# Tuning a nanobody against a BrnT family toxin

A loop leucine beside a glutamate-rich helix is the most distinctive residue of this site on the target, a bacterial BrnT family toxin. It puts a hydrophobic side chain next to an acidic surface.

Target sequence: MPSHPRLDRLVWDDWNRDHLAKHAVLPEEAEEMVAGDPMVRQTSKDRLQVIGPNLTGRILPVVTGRVPNELGAYDVFSARPASRKERDMCRKLKGGSTP

Starting nanobody: QVQLVESGGGLVQAGGSLRLSCAASRRTSSIYYMAWFRQAPGKEREFVAKINLYDGSTTYGDSVKGRFTISRDKGKNTVYLQMDSLKPEDTAVYYCAALLKSDVRRGFRLTRYWGQGTQVTVSS

The two are predicted to dock like this:
């Protein structure tokens, strides 16, 4: 599996805040998840999928897209509650390495 | 950078109460949340409670709701966890955490800091 580019910050605007609200996800929850050492997978040249728990343990898969000419910056395209399969995957990857 | 120091742990009989404290090394307006987690032997770390330091709103884990109360002392950079009606199942190391909010271009970032933990033991 290839390594991923650095994700230094998420970019927020009114469009993606409103889009996430459709799934009852707050920007704060996504930032909590990113602060917690999530699993990151590059799915194309310009896309990262980022998944992990927020502060209360809610698993959030977040789809991001690289911002042109802003190294390390990623727009948030979507976030929603994780499926059962995604929750199971995260549990297995985190199961023996929690602090 | 912030350092967190927990205190107030100890041995208590079931049905009793304890109050944990978490002091931040310095007051800073950038602390956005403070939270308590716990970890019992052989178990994953579990969310206990959080408080938003901007609006005072609180959230509790299902296993402690109605028995534990998180609160803050605005003048002292200190957050408390009042634990009432304690059960042997509450036995764990309790960790304080802080999430600091920083502004970045067109957004914000949260950074998580942990305390070293304090032991709580509830005997039957």
């Amino acid at each position: 599996m290839p390594s991923h580019p650095r994700l230094d910050r998420l970019v927020w605007d009114d469009w993606n805040r409103d889009h996430l609200a459709k799934h009852a996800v707050l920007p704060e929850e996504a930032e909590e998840m990113v602060a917690g050492d999530p699993m990151v997978r590059q799915t194309s040249k310009d896309r990262l999928q980022v998944i992990g728990p927020n502060l209360t343990g809610r698993i959030l898969p977040v789809v991001t897209g690289r911002v042109p000419n802003e190294l390390g910056a990623y727009d948030v395209f979507s976030a929603r509650p994780a499926s059962r399969k995604e929750r199971d995957m995260c549990r297995k990857l985190k199961g023996g390495s929690t602090p | 950078q912030v350092q967190l120091v927990e205190s107030g742990g100890g041995l208590v009989q079931a049905g009793g109460s304890l109050r944990l404290s978490c002091a931040a090394s310095r007051r800073t307006s950038s602390i956005y949340y403070m939270a308590w987690f716990r970890q019992a032997p052989g178990k994953e770390r579990e969310f206990v409670a959080k408080i938003n330091l901007y609006d005072g709103s609180t959230t509790y884990g299902d296993s402690v709701k109605g028995r534990f109360t998180i609160s803050r002392d605005k003048g002292k950079n200190t957050v408390y966890l009042q634990m009432d009606s304690l059960k042997p199942e509450d036995t764990a190391v309790y960790y304080c955490a802080a999430l600091l909010k920083s502004d970045v271009r067109r957004g914000f970032r949260l950074t998580r800091y942990w305390g070293q933990g304090t032991q709580v033991t509830v005997s039957s």

The structures and the direction of every change in binding came from computation, with no experimental check. Numbering is sequential along each chain and follows no antibody scheme. Each step mutated the parent sequence, meaning the best design up to that point.

## 1. Ala35Ser

The binder's Ala35, in CDR1, grazed target Leu55. With serine there, the design was predicted to bind far worse. No reliable pose emerged, but a hydroxyl may be poorly tolerated so near the hydrophobic leucine.

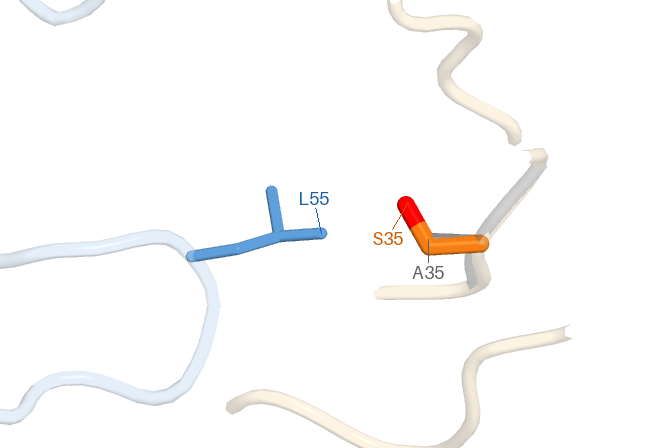
Ala35Ser laid onto the parent pose near target Leu55, with the old side chain gray, the new one orange and the target residue blue. The close-ups each come from a single predicted structure, whose polar contacts are dashed; the description keeps to bonds found in a majority of the models.

## 2. Leu99Ile + Arg112Ile

In CDR3, Leu99 rested against target Glu32 and Leu55, while Arg112 skimmed target Glu32, Ala35 and Gly36. The pair came out ahead in the prediction and was carried forward. Ile99 kept the Leu55 contact and Ile112 settled on Ala35. A branched hydrocarbon plausibly suits that nonpolar patch, although neither mutation was tried alone.

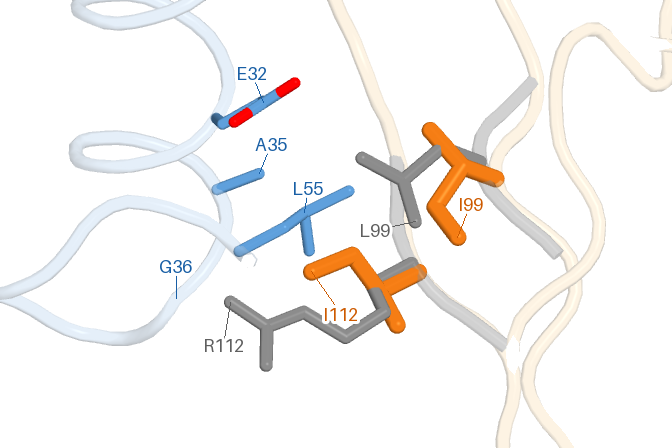
Leu99Ile + Arg112Ile with target Glu32, Ala35, Gly36 and Leu55.

## 3. Tyr33Ile + Val104Thr

Tyr33 in CDR1 lay against target Leu55, and Val104 in CDR3 against target Arg9. Predicted affinity rose, making this the parent sequence. Ile33 still met Leu55, Thr104 only brushed Arg9, and binder Lys101 gained a salt bridge to target Glu28. That bridge may have helped, but the credit cannot be divided between the mutations.

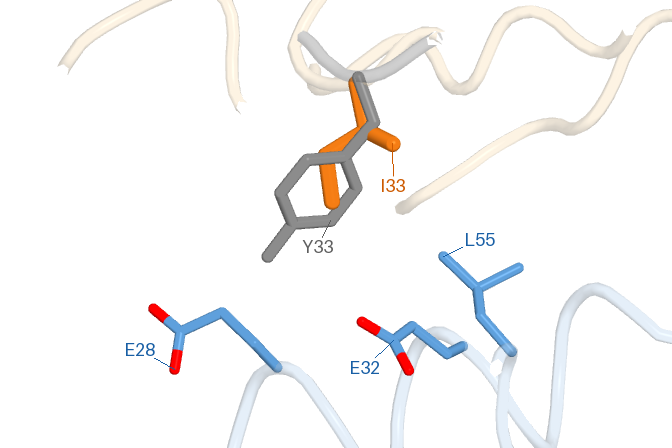
Tyr33Ile with target Glu28, Glu32 and Leu55.

## 4. Arg106Gly

CDR3's Arg106 formed a salt bridge with target Glu70, touched Val11 and shared a backbone hydrogen bond with Trp12, though it sat near the like charge of Arg9. The variant fell far behind in the prediction and could not be placed with confidence. Losing the bridge and loosening the loop probably outweighed any relief from repulsion.

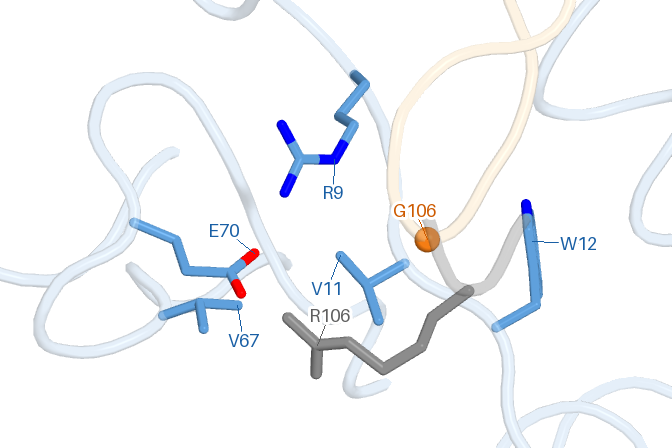
Arg106Gly with target Arg9, Val11, Trp12 and Glu70.

## 5. Lys50Asn + Arg106Ile

Lys50 in CDR2 paired with target Glu32, as binder Arg106 did with target Glu70. By the model, this design was far less likely to bind. It had no dependable pose, perhaps because neither neutral replacement could supply a salt bridge.

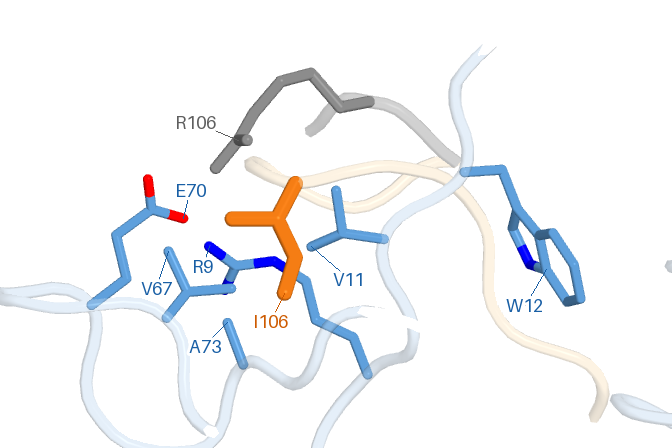
Arg106Ile laid onto the parent pose near target Arg9, Val11, Trp12 and Glu70.

## 6. Arg109Asn + Ile112Lys

In CDR3, Arg109 hydrogen-bonded to the backbone of target Asp8, and Ile112 covered target Ala35. Predicted affinity fell sharply. Asn109 touched Asp8 without that bond, Lys112 stayed on Ala35, and the binder shifted, losing its Lys101 bridge to target Glu28. Either the missing bond or a charge on the nonpolar patch could be responsible.

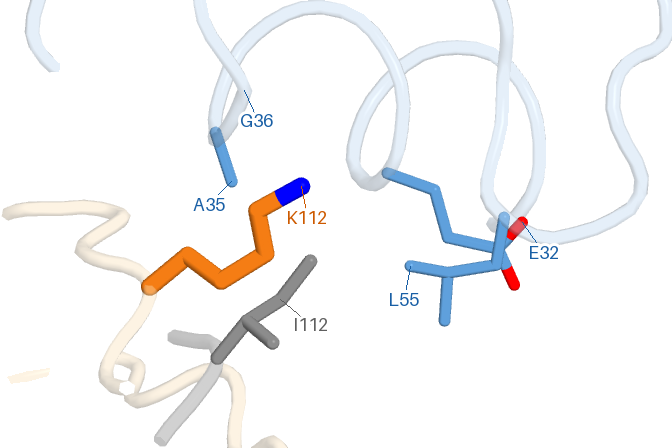
Ile112Lys with target Glu32, Ala35, Gly36 and Leu55.

## 7. Thr104Met + Ile112Phe

Binder Thr104 had only glancing contact with target Arg9, while Ile112 sat on target Ala35. The prediction put this pair far behind. Met104 remained marginal, and Phe112 reached both Ala35 and Leu55. The contacts do not explain the loss, though the ring may have been too bulky.

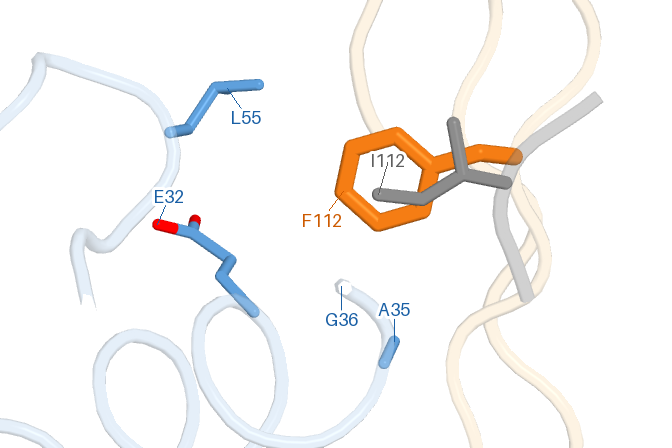
Ile112Phe with target Glu32, Ala35, Gly36 and Leu55.

## 8. Phe108Arg + Leu110His

CDR3's Phe108 nestled among target Trp12, Pro27, Glu28 and Glu31, and its Leu110 leaned on target Glu31 and Glu32. Much worse binding was predicted. In a shifted pose, Arg108 hardly reached target Asp8, while His110 hydrogen-bonded to Glu31 and touched Val34 and Ala35. The new polar bonds apparently could not repay the lost hydrophobic packing.

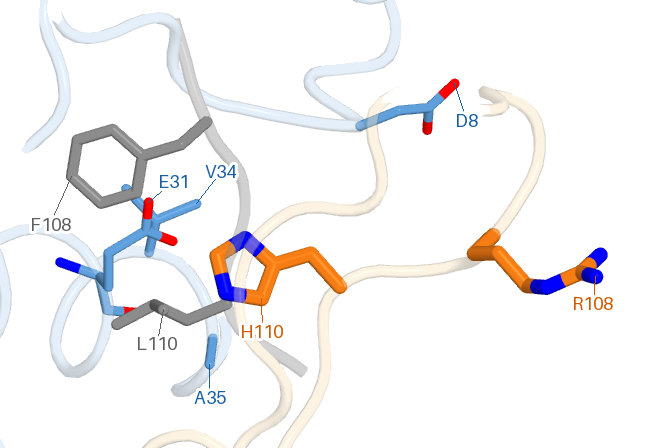
Phe108Arg + Leu110His, with the parent laid onto the new pose near target Asp8, Glu31, Val34 and Ala35.

## 9. Arg109Thr

This mutation replaced only binder Arg109, the hydrogen-bond partner of target Asp8's backbone. Predicted affinity dropped steeply, and no trustworthy pose was found. Threonine, like asparagine in step 6, is shorter and uncharged, which suggests that arginine's reach or charge mattered here.

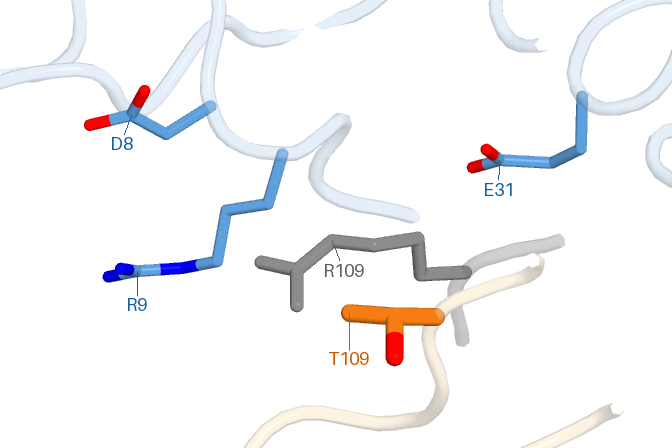
Arg109Thr laid onto the parent pose near target Asp8, Arg9 and Glu31.

## 10. Lys50Arg + Gly107Tyr

Binder Lys50 bridged to target Glu32, and Gly107 in CDR3 lightly touched target Leu10 and Trp12. The model rated the variant far less likely to bind and left its placement uncertain. Charge was preserved, so shape is the likelier problem, from either a ring crowding the loop or the larger arginine.

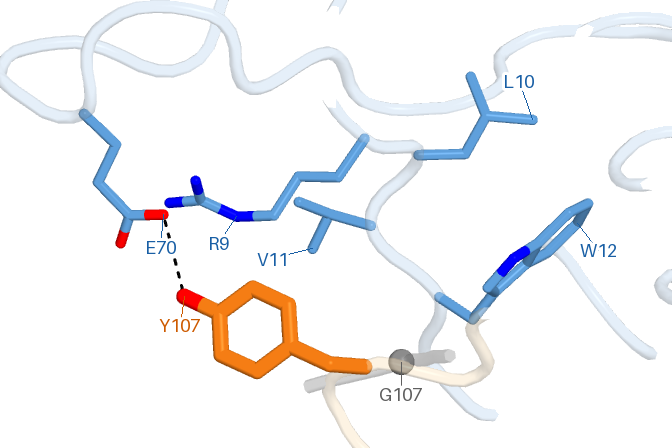
Gly107Tyr with target Arg9, Leu10, Val11, Trp12 and Glu70.

## 11. Tyr32Arg + Ile33His

In CDR1, Tyr32 contacted target Glu28 and Ile33 contacted target Leu55. This pair came out far behind in the prediction. Neither new side chain held a lasting contact, and binder Lys101 lost its bridge to Glu28. Positive charge near the acidic helix seemingly could not substitute for packing.

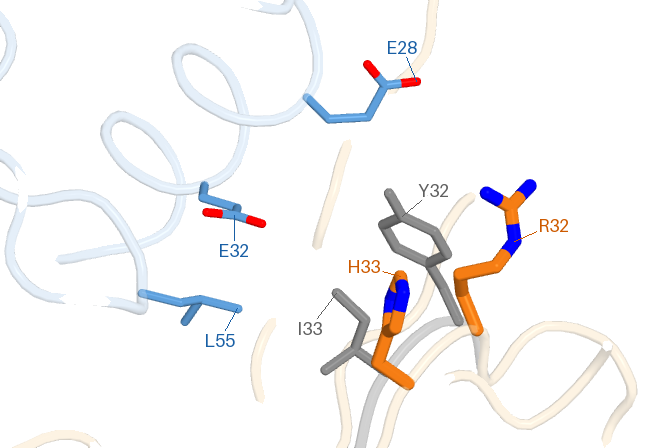
Tyr32Arg + Ile33His with target Glu28, Glu32 and Leu55.

## 12. Gly107Ser + Leu110Thr

Binder Gly107 skirted target Leu10 and Trp12, while Leu110 pressed against target Glu31 and Glu32. A large fall in predicted affinity followed. The pose moved, leaving Ser107 without a steady partner, while Thr110 bonded to the backbone of target Asp8 and met Val34 and Ala35. Less hydrophobic bulk at 110, or less backbone freedom at 107, may explain it.

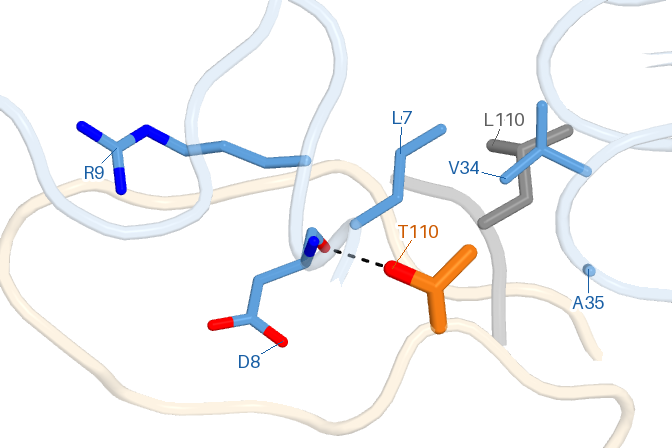
Leu110Thr, with the parent laid onto the new pose near target Asp8, Arg9, Val34 and Ala35.

## 13. Phe108Tyr

This mutation added a hydroxyl to the binder ring lying among target Trp12, Pro27, Glu28 and Glu31. The variant was predicted to bind better and became the parent sequence.

The pose shifted, and Tyr108 lay against target Arg9. Binder Tyr32 gained a hydrogen bond to target Glu31, and Ile33 left target Leu55 and met Glu28. Binder Lys101 lost its bridge, but Arg106 moved away from the like charge of Arg9. Aromatic rings sit well against arginine, though the benefit may have come from the whole rearrangement.

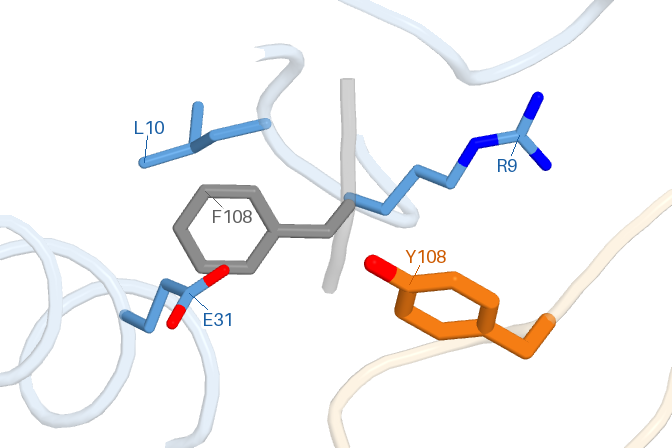
Phe108Tyr, with the previous parent laid onto the new pose near target Arg9, Leu10 and Glu31.

## 14. Tyr32Lys + Tyr108Thr

Binder Tyr32 touched and hydrogen-bonded to target Glu31, and Tyr108 rested on target Arg9. Replacing both made binding far less likely, by the model. No convincing pose remained, suggesting that at least one of the rings was important.

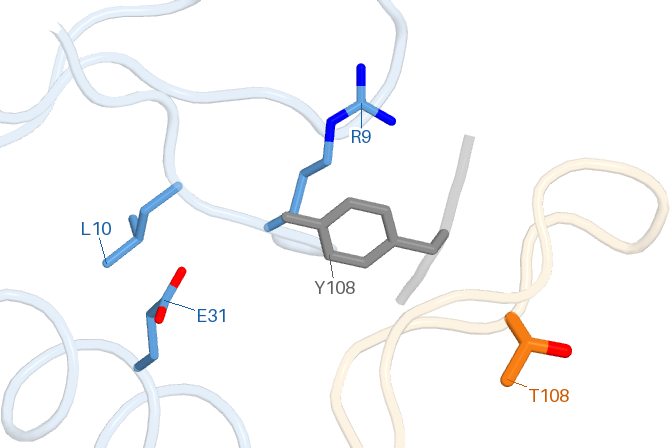
Tyr108Thr laid onto the parent pose near target Arg9, Leu10 and Glu31.

## 15. Leu53Trp + Ser57Thr

Neither Leu53 nor Ser57, both in CDR2, had a persistent target contact. Predicted affinity was essentially unchanged, and the parent sequence was retained. Despite added contacts elsewhere, the new side chains also stayed off the target, which probably explains the tolerance.

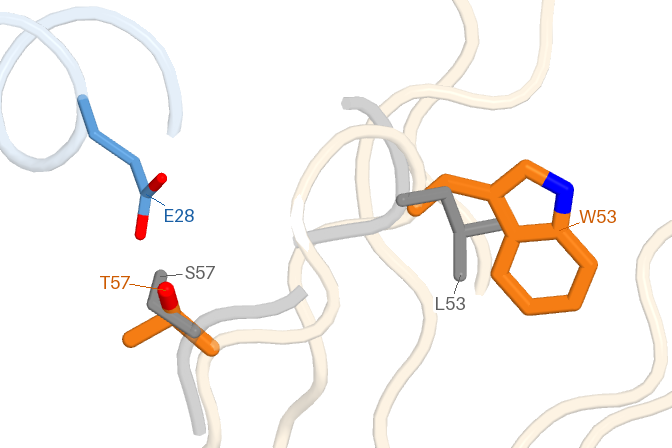
Leu53Trp + Ser57Thr with target Glu28.

## 16. Asn52Ile + Gly107Gln

Asn52 in CDR2 hydrogen-bonded to target Glu28, and binder Gly107 just reached target Arg9. The design was predicted to bind worse. Gln107 gained a hydrogen bond to target Asp8, but Ile52 could only lean on Glu28. Binder Lys50 also lost its bridge to Glu28, and Tyr32 its bond to Glu31. Disrupting this polar network likely cost more than the new bond returned.

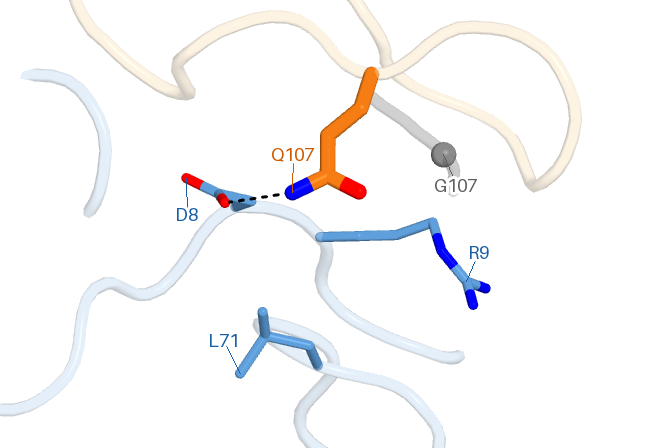
Gly107Gln with target Asp8, Arg9 and Leu71.

## What this target wants from a binder

The best design came from step 13 and carried Tyr33Ile + Leu99Ile + Val104Thr + Phe108Tyr + Arg112Ile. It was predicted to bind far better than the start, with a confidently modelled interface.

Final sequence: QVQLVESGGGLVQAGGSLRLSCAASRRTSSIYIMAWFRQAPGKEREFVAKINLYDGSTTYGDSVKGRFTISRDKGKNTVYLQMDSLKPEDTAVYYCAAILKSDTRRGYRLTIYWGQGTQVTVSS

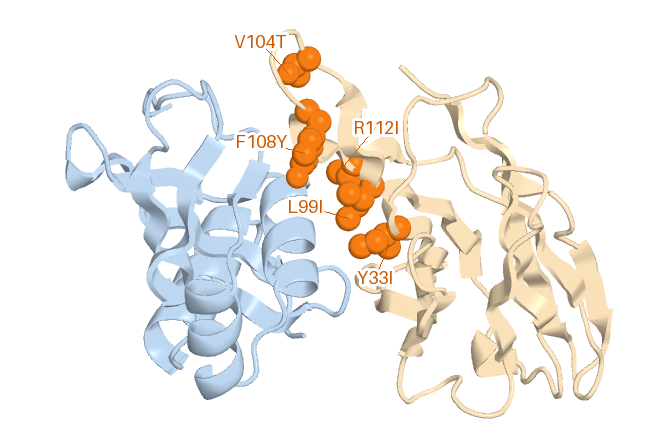
The final complex, with the target pale blue, the binder pale orange and the side chains that differ from the start as orange spheres.

The predictions favor hydrophobic cover for target Ala35 and Leu55, supplied by binder Ile99 and Ile112 together with framework Phe37 and Phe47. On the acidic helix they favor well-placed polar partners: binder Lys50 for target Glu28 and Glu32, Asn52 for Glu28 and Tyr32 for Glu31, with Ile33 packed alongside.

Around target Asp8 and Arg9, they favor tyrosine at binder position 108, arginine at 109 for a salt bridge to Asp8, and leucine at 110, which joined backbones with Asp8 and reached target Val34 and Ala35.

The clearest things to avoid, each a large predicted loss by itself, are serine at binder position 35, threonine at 109 and glycine at 106, although Arg106 was probed only before the pose shifted and was not among the final contacts. Paired mutations give weaker evidence against replacing Gly107, putting polar residues at 110, or using lysine or phenylalanine at 112.